# Reshaping a nanobody's interface with HutD

The starting design is a nanobody modelled against HutD, a protein from Alphaproteobacteria.

Target sequence: MTSALYLPAAERVSRPWKNGGGLTADLAIEPAGAGLDDFDWRISIARVEAAGPFSAFPGVERVMAILSGEGLSLTVGAAPPVALTPASEPHRFPADRPTDCALLGGPVTDLNVMVRRGRAEAALTRIALEPGVAETFESGPAVLLWVEGEGALEVADLSLRPAPLDAVRCDGPARWRLRADGPVLAWLAAVS

Starting design: QWQLVESGGGLVQAGGSLRLSCTASGFTVSTYDMGWYRQTAGNEREWVAAIFSSGKTIYADSVKGRFTISRDNAKNTVYLQMNSLKPEDTAVYYCAAWISDDKEGLKPKDYWGQGTPVTVSS

Modelled complex:
């Protein structure tokens, strides 16, 4: 339970949606090679370039955080719209209800954790460090996304100076050490 | 077994044209979503154009009106016609095959060619 997998942003490939309204890149999916109907959980980054519906995922809960842009307005089922910005807390919603999106301004980049009910649970935690701060914490299985900032990341055998949007995946208990040289923003996507 | 081989790259002056080819073996191009990506040193691969299994085509904003993707099923080949080339189109171009949905696509398989370099001089 000490292995960590480095997921460099430079090797990440975004794929366009068939409707032309955005692109998605996967950070992790279980089981590997799973499709729409049989993933247990999935972590992805999407760039939303136009208003429109999100895909529906039967039996799936989705947790979303906004990484950049002015934000989006999300309408899930018959519920009132919810505005989400980079300052918002992560938003959890059922991914199997009709979901519509409007942009509050230009394109938005978001982080998504999807879990199929009964197979996994998800949590999404913001890590924001002021310059000169170091933080150590423990987790179960998780992916850490280094959004921006100069600093260092240590976990298991990895010691990195992450580039923007680099990520690291651990499939078991992990101790994470982050050090901020300048302001650092990261997200921890815990999946259990 | 599955293989994608790009060809047609080279040196061209700004305003010129090139046609890239991507020939597949081991699978039928019309049953997958296919596309072209490009990459400059130190950057992630940038999506350029796609042709879906349905025949629908889409393009990145930076190339709309200048590039055309097409498919020849008899030759099991996908093409990228690049017109009105600019120095910023300089990159290594890669052909890829995948499966996507309407939004937030999933990636059950990704296949890549070796890349073909394109240089656009001013």
């Amino acid at each position: 339970m000490t292995s960590a997998l480095y997921l460099p942003a430079a090797e990440r490939v975004s794929r366009p949606w068939k409707n032309g309204g955005g692109l998605t890149a996967d950070l992790a999916i279980e089981p590997a090679g799973a499709g729409l109907d049989d993933f247990d959980w999935r972590i992805s980054i999407a760039r939303v370039e136009a208003a429109g519906p999100f895909s529906a995922f039967p039996g799936v809960e989705r947790v979303m955080a906004i990484l950049s842009g002015e934000g989006l307005s999300l309408t899930v089922g018959a519920a009132p719209p919810v505005a989400l910005t980079p300052a918002s807390e992560p938003h959890r919603f059922p991914a199997d209800r009709p979901t519509d999106c409007a942009l509050l301004g230009g394109p938005v980049t978001d982080l998504n954790v999807m879990v199929r009910r009964g197979r996994a649970e998800a949590a999404l935690t913001r890590i924001a460090l002021e310059p000169g701060v170091a933080e150590t914490f423990e987790s179960g299985p998780a992916v850490l996304l280094w959004v921006e900032g100069e600093g260092a990341l240590e976990v298991a055998d990895l010691s990195l100076r992450p580039a923007p949007l680099d990520a690291v995946r651990c499939d078991g208990p992990a101790r994470w050490r982050l050090r901020a040289d300048g302001p650092v923003l990261a997200w921890l996507a815990a999946v259990s | 077994q599955w293989q994608l081989v790009e060809s047609g790259g080279g040196l061209v002056q700004a305003g010129g044209s090139l046609r890239l080819s991507c020939t597949a073996s081991g699978f039928t191009v019309s049953t997958y979503d296919m596309g072209w990506y490009r990459q400059t040193a130190g950057n992630e691969r940038e999506w350029v154009a796609a042709i879906f299994s349905s025949g629908k085509t889409i393009y990145a904003d930076s190339v709309k009106g200048r590039f055309t993707i097409s498919r020849d099923n008899a030759k099991n080949t996908v093409y990228l016609q690049m017109n009105s080339l600019k120095p910023e189109d300089t990159a290594v171009y890669y052909c890829a095959a995948w499966i996507s949905d309407d939004k937030e696509g999933l990636k059950p398989k990704d296949y890549w060619g070796q890349g073909t370099p394109v240089t656009v001089s001013s």

The binder's framework and CDR2 loop lie along target residues A10 to L23. Its CDR3 loop reaches further, setting L106 against target I29, G35, L36, F39 and R42. Numbering is sequential along each chain.

All structures and effects here come from comparing computed models, with nothing measured. Each design makes swaps in the baseline, the best design so far.

## D102L and L106Q

Problem: What if CDR3 gains one leucine and loses another?

Solution: The pair is predicted to be tolerated, with no clear change. The pose shifts: binder position 102 trades a backbone hydrogen bond with target K18 for packing on G35, and Q106 finds no lasting partner. A new salt bridge from binder D101 to target K18 may compensate. The baseline stays.

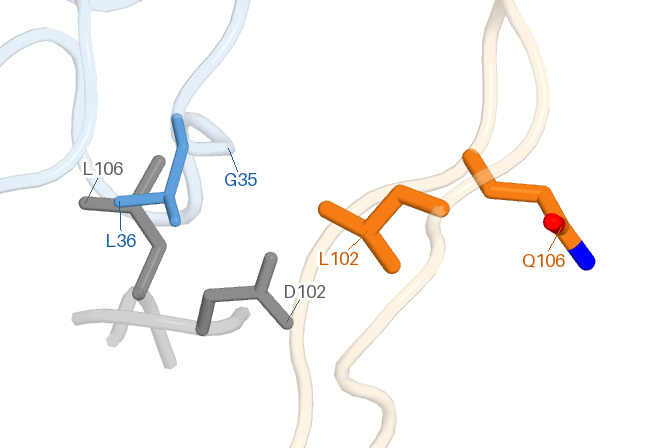
D102L and L106Q, with old side chains overlaid in gray, new ones in orange, and target G35 and L36 in blue. Dashes in these pictures mark polar contacts in a single prediction; only those that persist from model to model count as bonds in the text.

## E104R and K107G

Problem: What happens when CDR3 reverses one charge and drops another?

Solution: Computed binding goes up, and both swaps carry forward. Binder position 104 loses its salt bridge to target R62 and only grazes G33 and G35. However, removing binder K107 takes a positive charge away from target R15, a relief that may outweigh the loss.

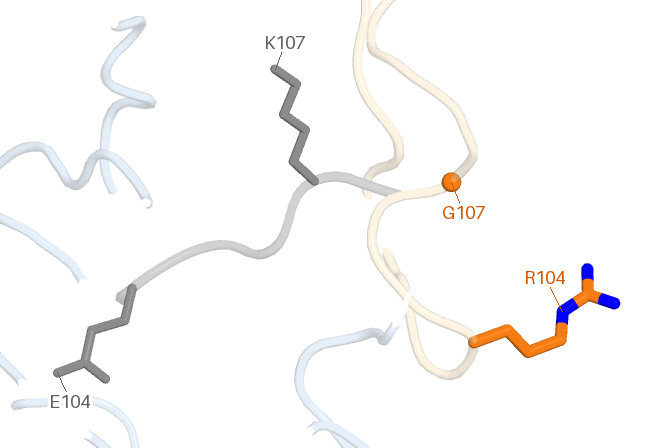
E104R and K107G, with the old binder overlaid on the new pose.

## D102T

Problem: How does threonine fare at CDR3 position 102?

Solution: It is predicted to be damaging. The baseline's D102 has no stable contact, and threonine merely brushes target G35 and L36, so the contacts leave the drop unexplained.

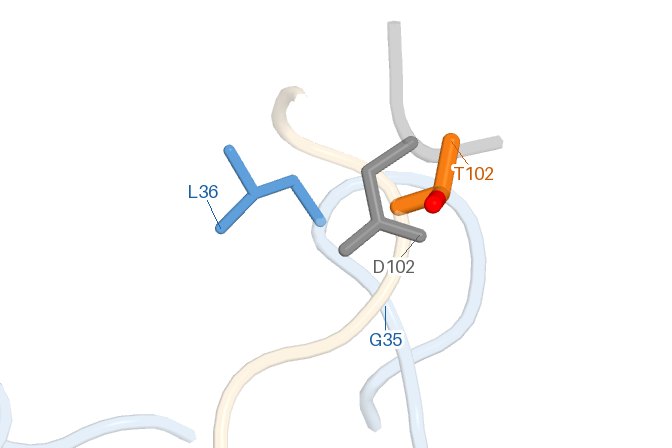
D102T beside target G35 and L36.

## R104E, P108G and K109F

Problem: What if glutamate returns to CDR3 alongside glycine and phenylalanine?

Solution: Computed binding goes up sharply, making this the baseline. In a shifted pose, binder E104 forms a salt bridge with target R62, packs against W17, F54 and S55, and hydrogen-bonds through its backbone to W17, T24 and S55. Two previously idle binder positions reach the target: F109 covers V13 and R15, while G108 skims R15 and D26. The gain cannot be assigned to one swap.

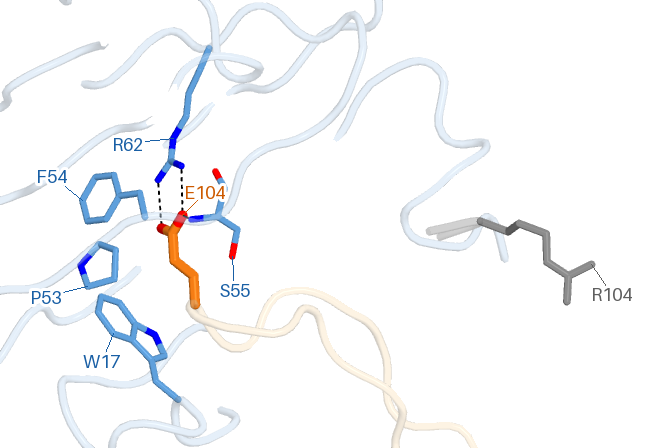
R104E overlaid near target W17, F54, S55 and R62.

## E104G

Problem: What does removing this side chain do?

Solution: Computed binding goes down steeply. Glycine keeps none of glutamate's contacts, including the bridge to target R62, and binder D101 and K103 let go of target S55 and P53, respectively. In this pose, glutamate appears to anchor the loop.

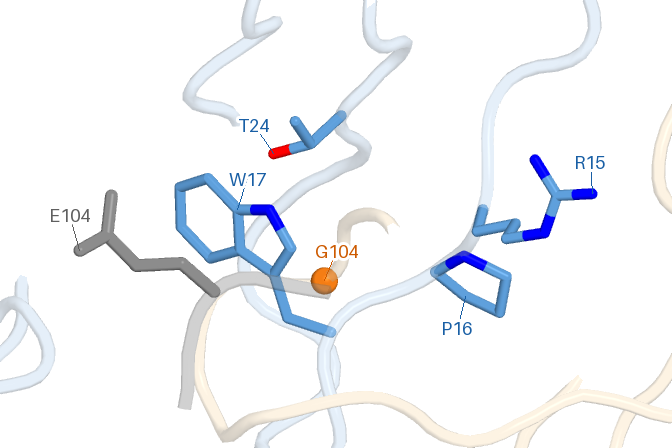
E104G overlaid near target R15, P16, W17 and T24.

## I58Y, E104S and F109P

Problem: How does a CDR2 tyrosine combine with serine and proline in CDR3?

Solution: The trio is predicted to be very damaging, and no reliable pose emerges. It replaces the glutamate along with side chains that rested on target P16, G20, V13 and R15, so the blame cannot be divided.

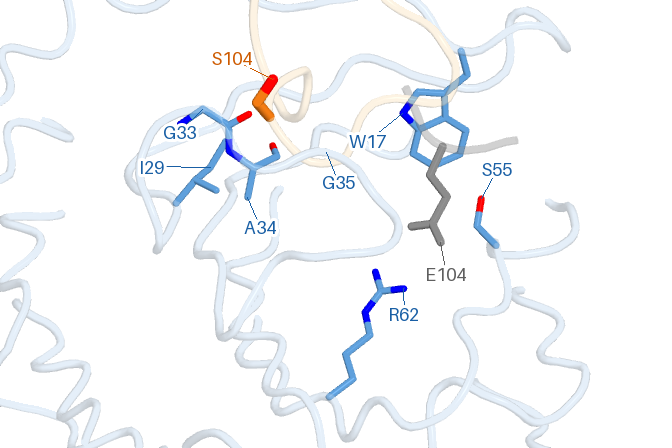
E104S laid onto the baseline pose, near target W17, S55 and R62.

## W98L, E104G and F109L

Problem: What if two CDR3 aromatics become leucine, with glycine at 104?

Solution: Computed binding goes far down, leaving the binder's placement uncertain. Both rings previously lay against target R15, but E104G alone is already costly, so the leucines' effect is unknown.

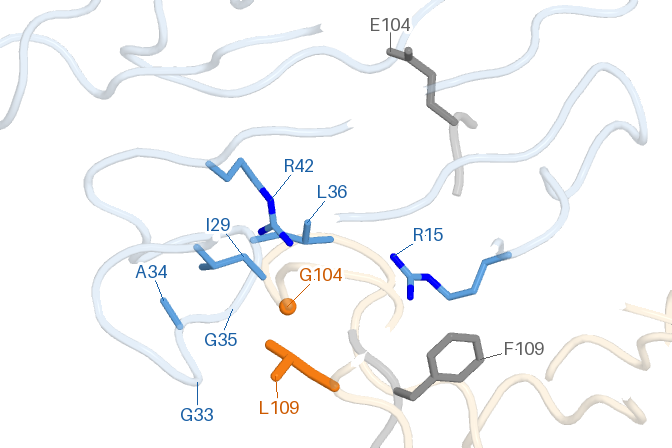
E104G and F109L laid onto the baseline pose, near target R15, L36 and R42.

## L106I

Problem: How does isoleucine compare with leucine in CDR3?

Solution: It is predicted to be severely damaging. Leucine nestles against target T24, F57 and M114, whereas isoleucine meets G35 instead. Binder G105 also loses its backbone bond to target R15. Both isomers are hydrophobic, so shape probably decides the fit.

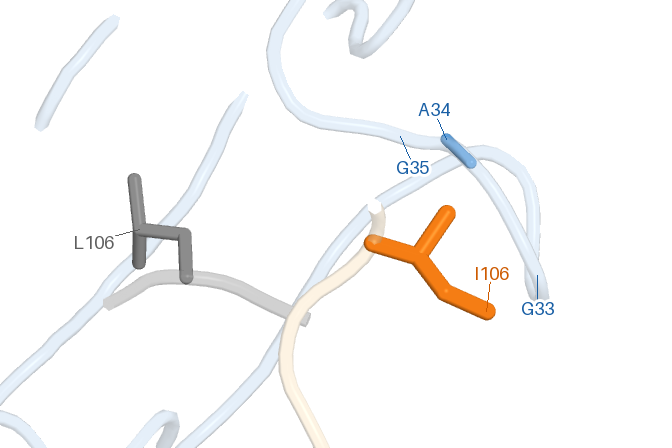
L106I overlaid near target G33, A34 and G35.

## F52Y and G107W

Problem: What comes of adding a hydroxyl in CDR2 and tryptophan in CDR3?

Solution: Computed binding goes down heavily, with no dependable pose. In the baseline, binder F52 leans on target K18, and binder G107's backbone bonds to target R15 and R42. Tryptophan may crowd that close approach, though neither swap is tested alone.

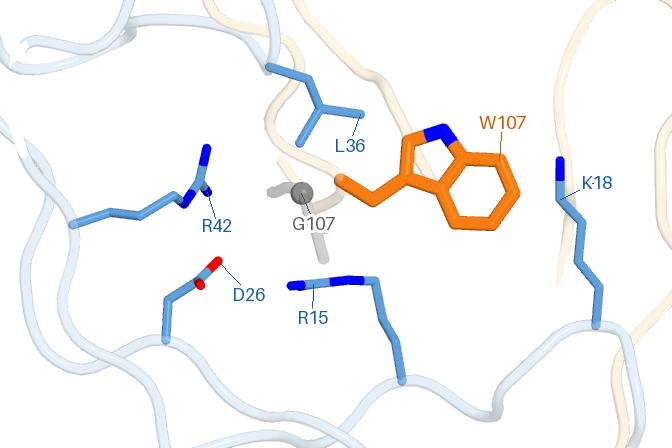
G107W laid onto the baseline pose, near target R15, D26 and R42.

## G108H

Problem: What if the next CDR3 glycine becomes histidine?

Solution: Computed binding goes up, and H108 joins the baseline. Glycine grazed target R15 and D26, and histidine is similarly light on R15 and G35. Binder K103 gains a backbone hydrogen bond to target S55, suggesting an indirect effect on loop shape.

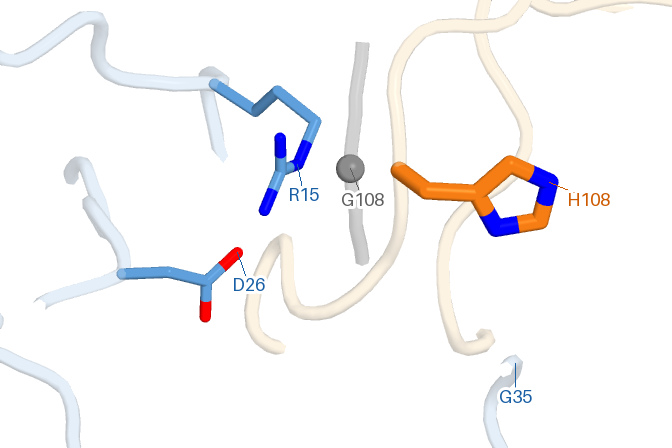
G108H beside target R15, D26 and G35.

## A50Y

Problem: How does a larger side chain fare at CDR2 position 50?

Solution: The swap is predicted to be highly damaging, and the complex cannot be placed reliably. Alanine just reaches target P16, which binder W47, I58 and W98 already surround, so tyrosine probably lacks room.

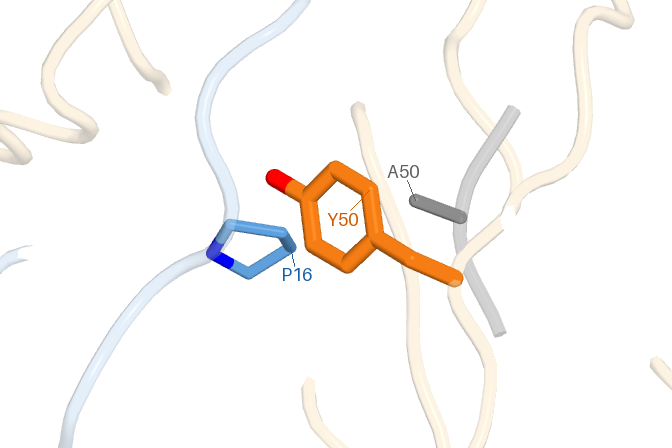
A50Y beside target P16.

## F52W, I58F and E104W

Problem: What do bigger aromatics do across CDR2 and CDR3?

Solution: They send computed binding far down, without a trustworthy pose. Tryptophan cannot reproduce glutamate's bridge to target R62, and the CDR2 swaps may also upset packing on target P16, K18 and G20.

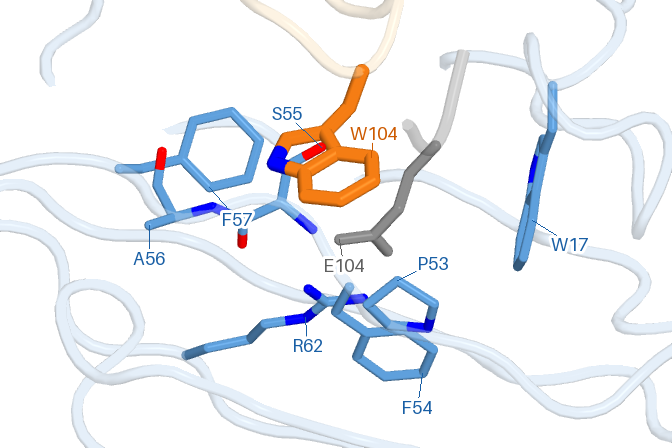
E104W laid onto the baseline pose, near target W17, F54, S55 and R62.

## D102P, K103A and E104D

Problem: What if proline precedes two shortened CDR3 side chains?

Solution: Computed binding goes down a long way. Binder D104 still bridges to target R62 but lacks glutamate's hydrogen bonds to S55. Binder A103 loses target P53, while binder P102 trades a bond with target S55 for one with K18. Reach may matter alongside charge, though the swaps are not separated.

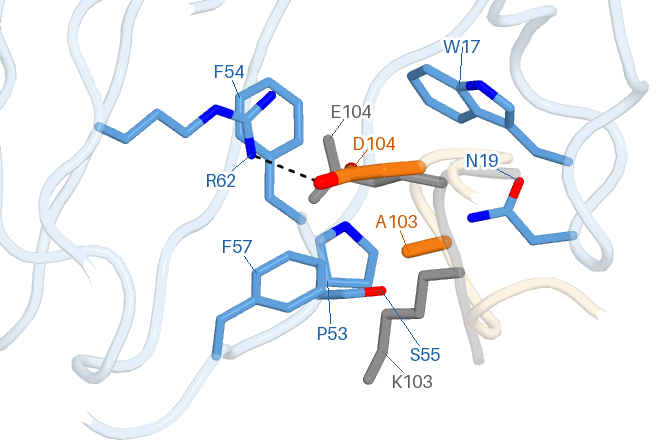
K103A and E104D among target P53, F54, S55 and R62.

## D101E, K103D and G105A

Problem: How does a more acidic CDR3 fare with alanine at 105?

Solution: The combination is predicted to be damaging. Binder position 101 moves from target S55 and F57 to G35 and L36, position 103 stops packing along target P53 to S55, and position 105 loses its backbone bond to target R15. Any of these could contribute.

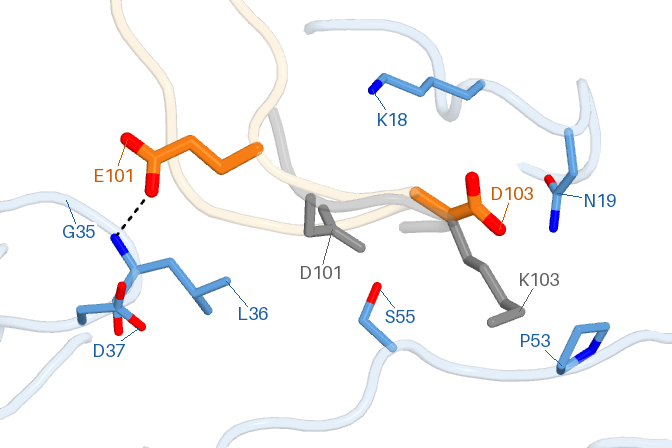
D101E and K103D among target K18, G35, L36 and S55.

## D33E and E104R

Problem: What about a longer CDR1 acid, with arginine back at 104?

Solution: Computed binding goes down sharply. The pose shifts, binder E33 only brushes target K18 where aspartate made a salt bridge, and binder R104 holds no contact. Arginine's earlier gain came with K107G and a different loop, so it need not reflect a preference for arginine.

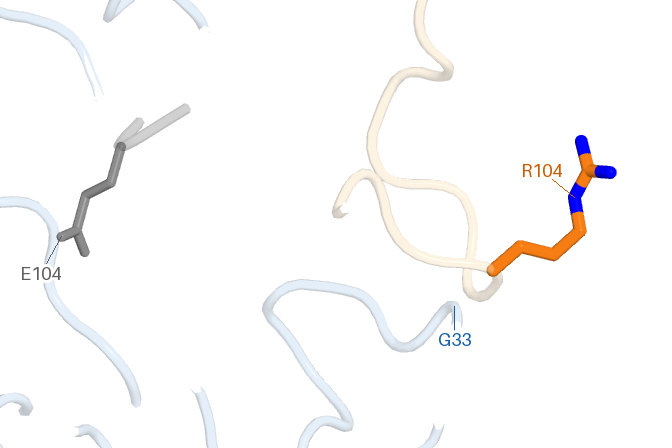
E104R overlaid near target G33.

## E104Y

Problem: How does tyrosine alone do at 104?

Solution: It is predicted to be strongly damaging. The ring lies against target L36, S55 and F57, but this packing apparently cannot replace glutamate's hydrogen bonds and its bridge to R62.

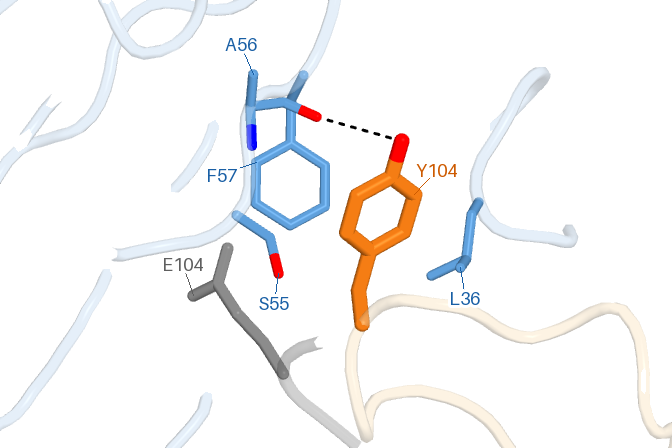
E104Y overlaid near target L36, S55 and F57.

## S100A and F109V

Problem: What follows from trimming both flanks of CDR3?

Solution: Computed binding goes far down. Valine scarcely reaches target V13, whereas phenylalanine covered V13 and R15. Alanine drops serine's faint contacts with target K18 and L36, and binder D33 loses its salt bridge. The missing ring is a plausible cause, though it is not isolated.

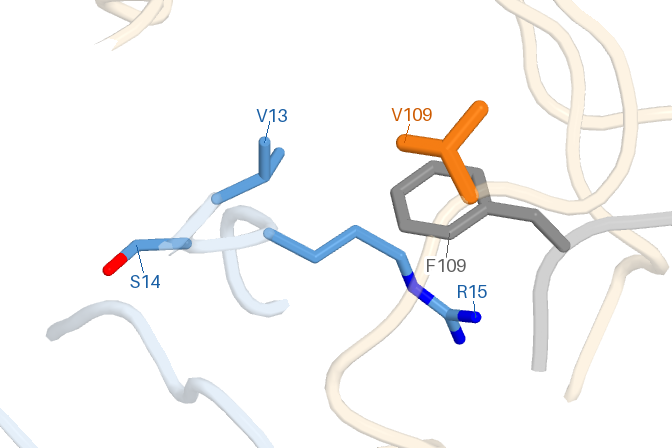
F109V beside target V13, S14 and R15.

## What HutD wants from a binder

The top-ranked design differs from the start by K107G, P108H and K109F. Its predicted binding is far better, and its interface is modelled with confidence.

Final design: QWQLVESGGGLVQAGGSLRLSCTASGFTVSTYDMGWYRQTAGNEREWVAAIFSSGKTIYADSVKGRFTISRDNAKNTVYLQMNSLKPEDTAVYYCAAWISDDKEGLGHFDYWGQGTPVTVSS

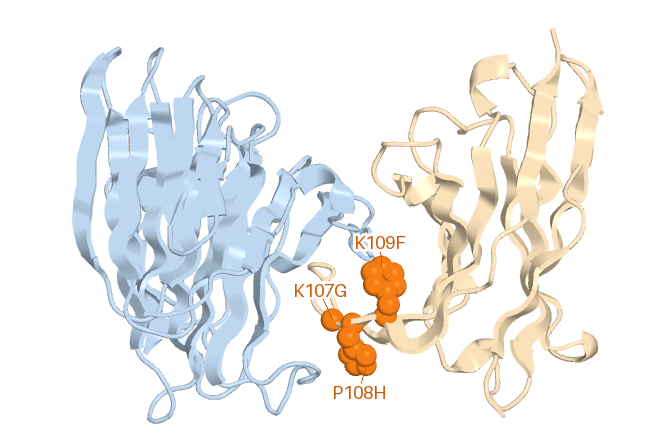
The final complex, with HutD pale blue, the binder pale orange, and side chains differing from the start as orange spheres.

In this pose, the predictions favor glutamate at binder position 104, reaching target R62 and S55, and leucine at 106, fitting target T24, F57 and M114. Single swaps support both, as well as histidine over glycine at 108 and alanine over tyrosine at 50.

Combined swaps point less firmly to phenylalanine at 109 over target V13 and R15, glycines at 105 and 107 with backbones bonded to target R15, and aspartate at 33 facing target K18. Binder Y37, W47, F52, I58, W98 and W112 supply largely aromatic packing along target V13 to L23.

The models argue against replacing binder E104, using isoleucine at 106 or adding bulk at 50, and more tentatively against a large or positive side chain at 107.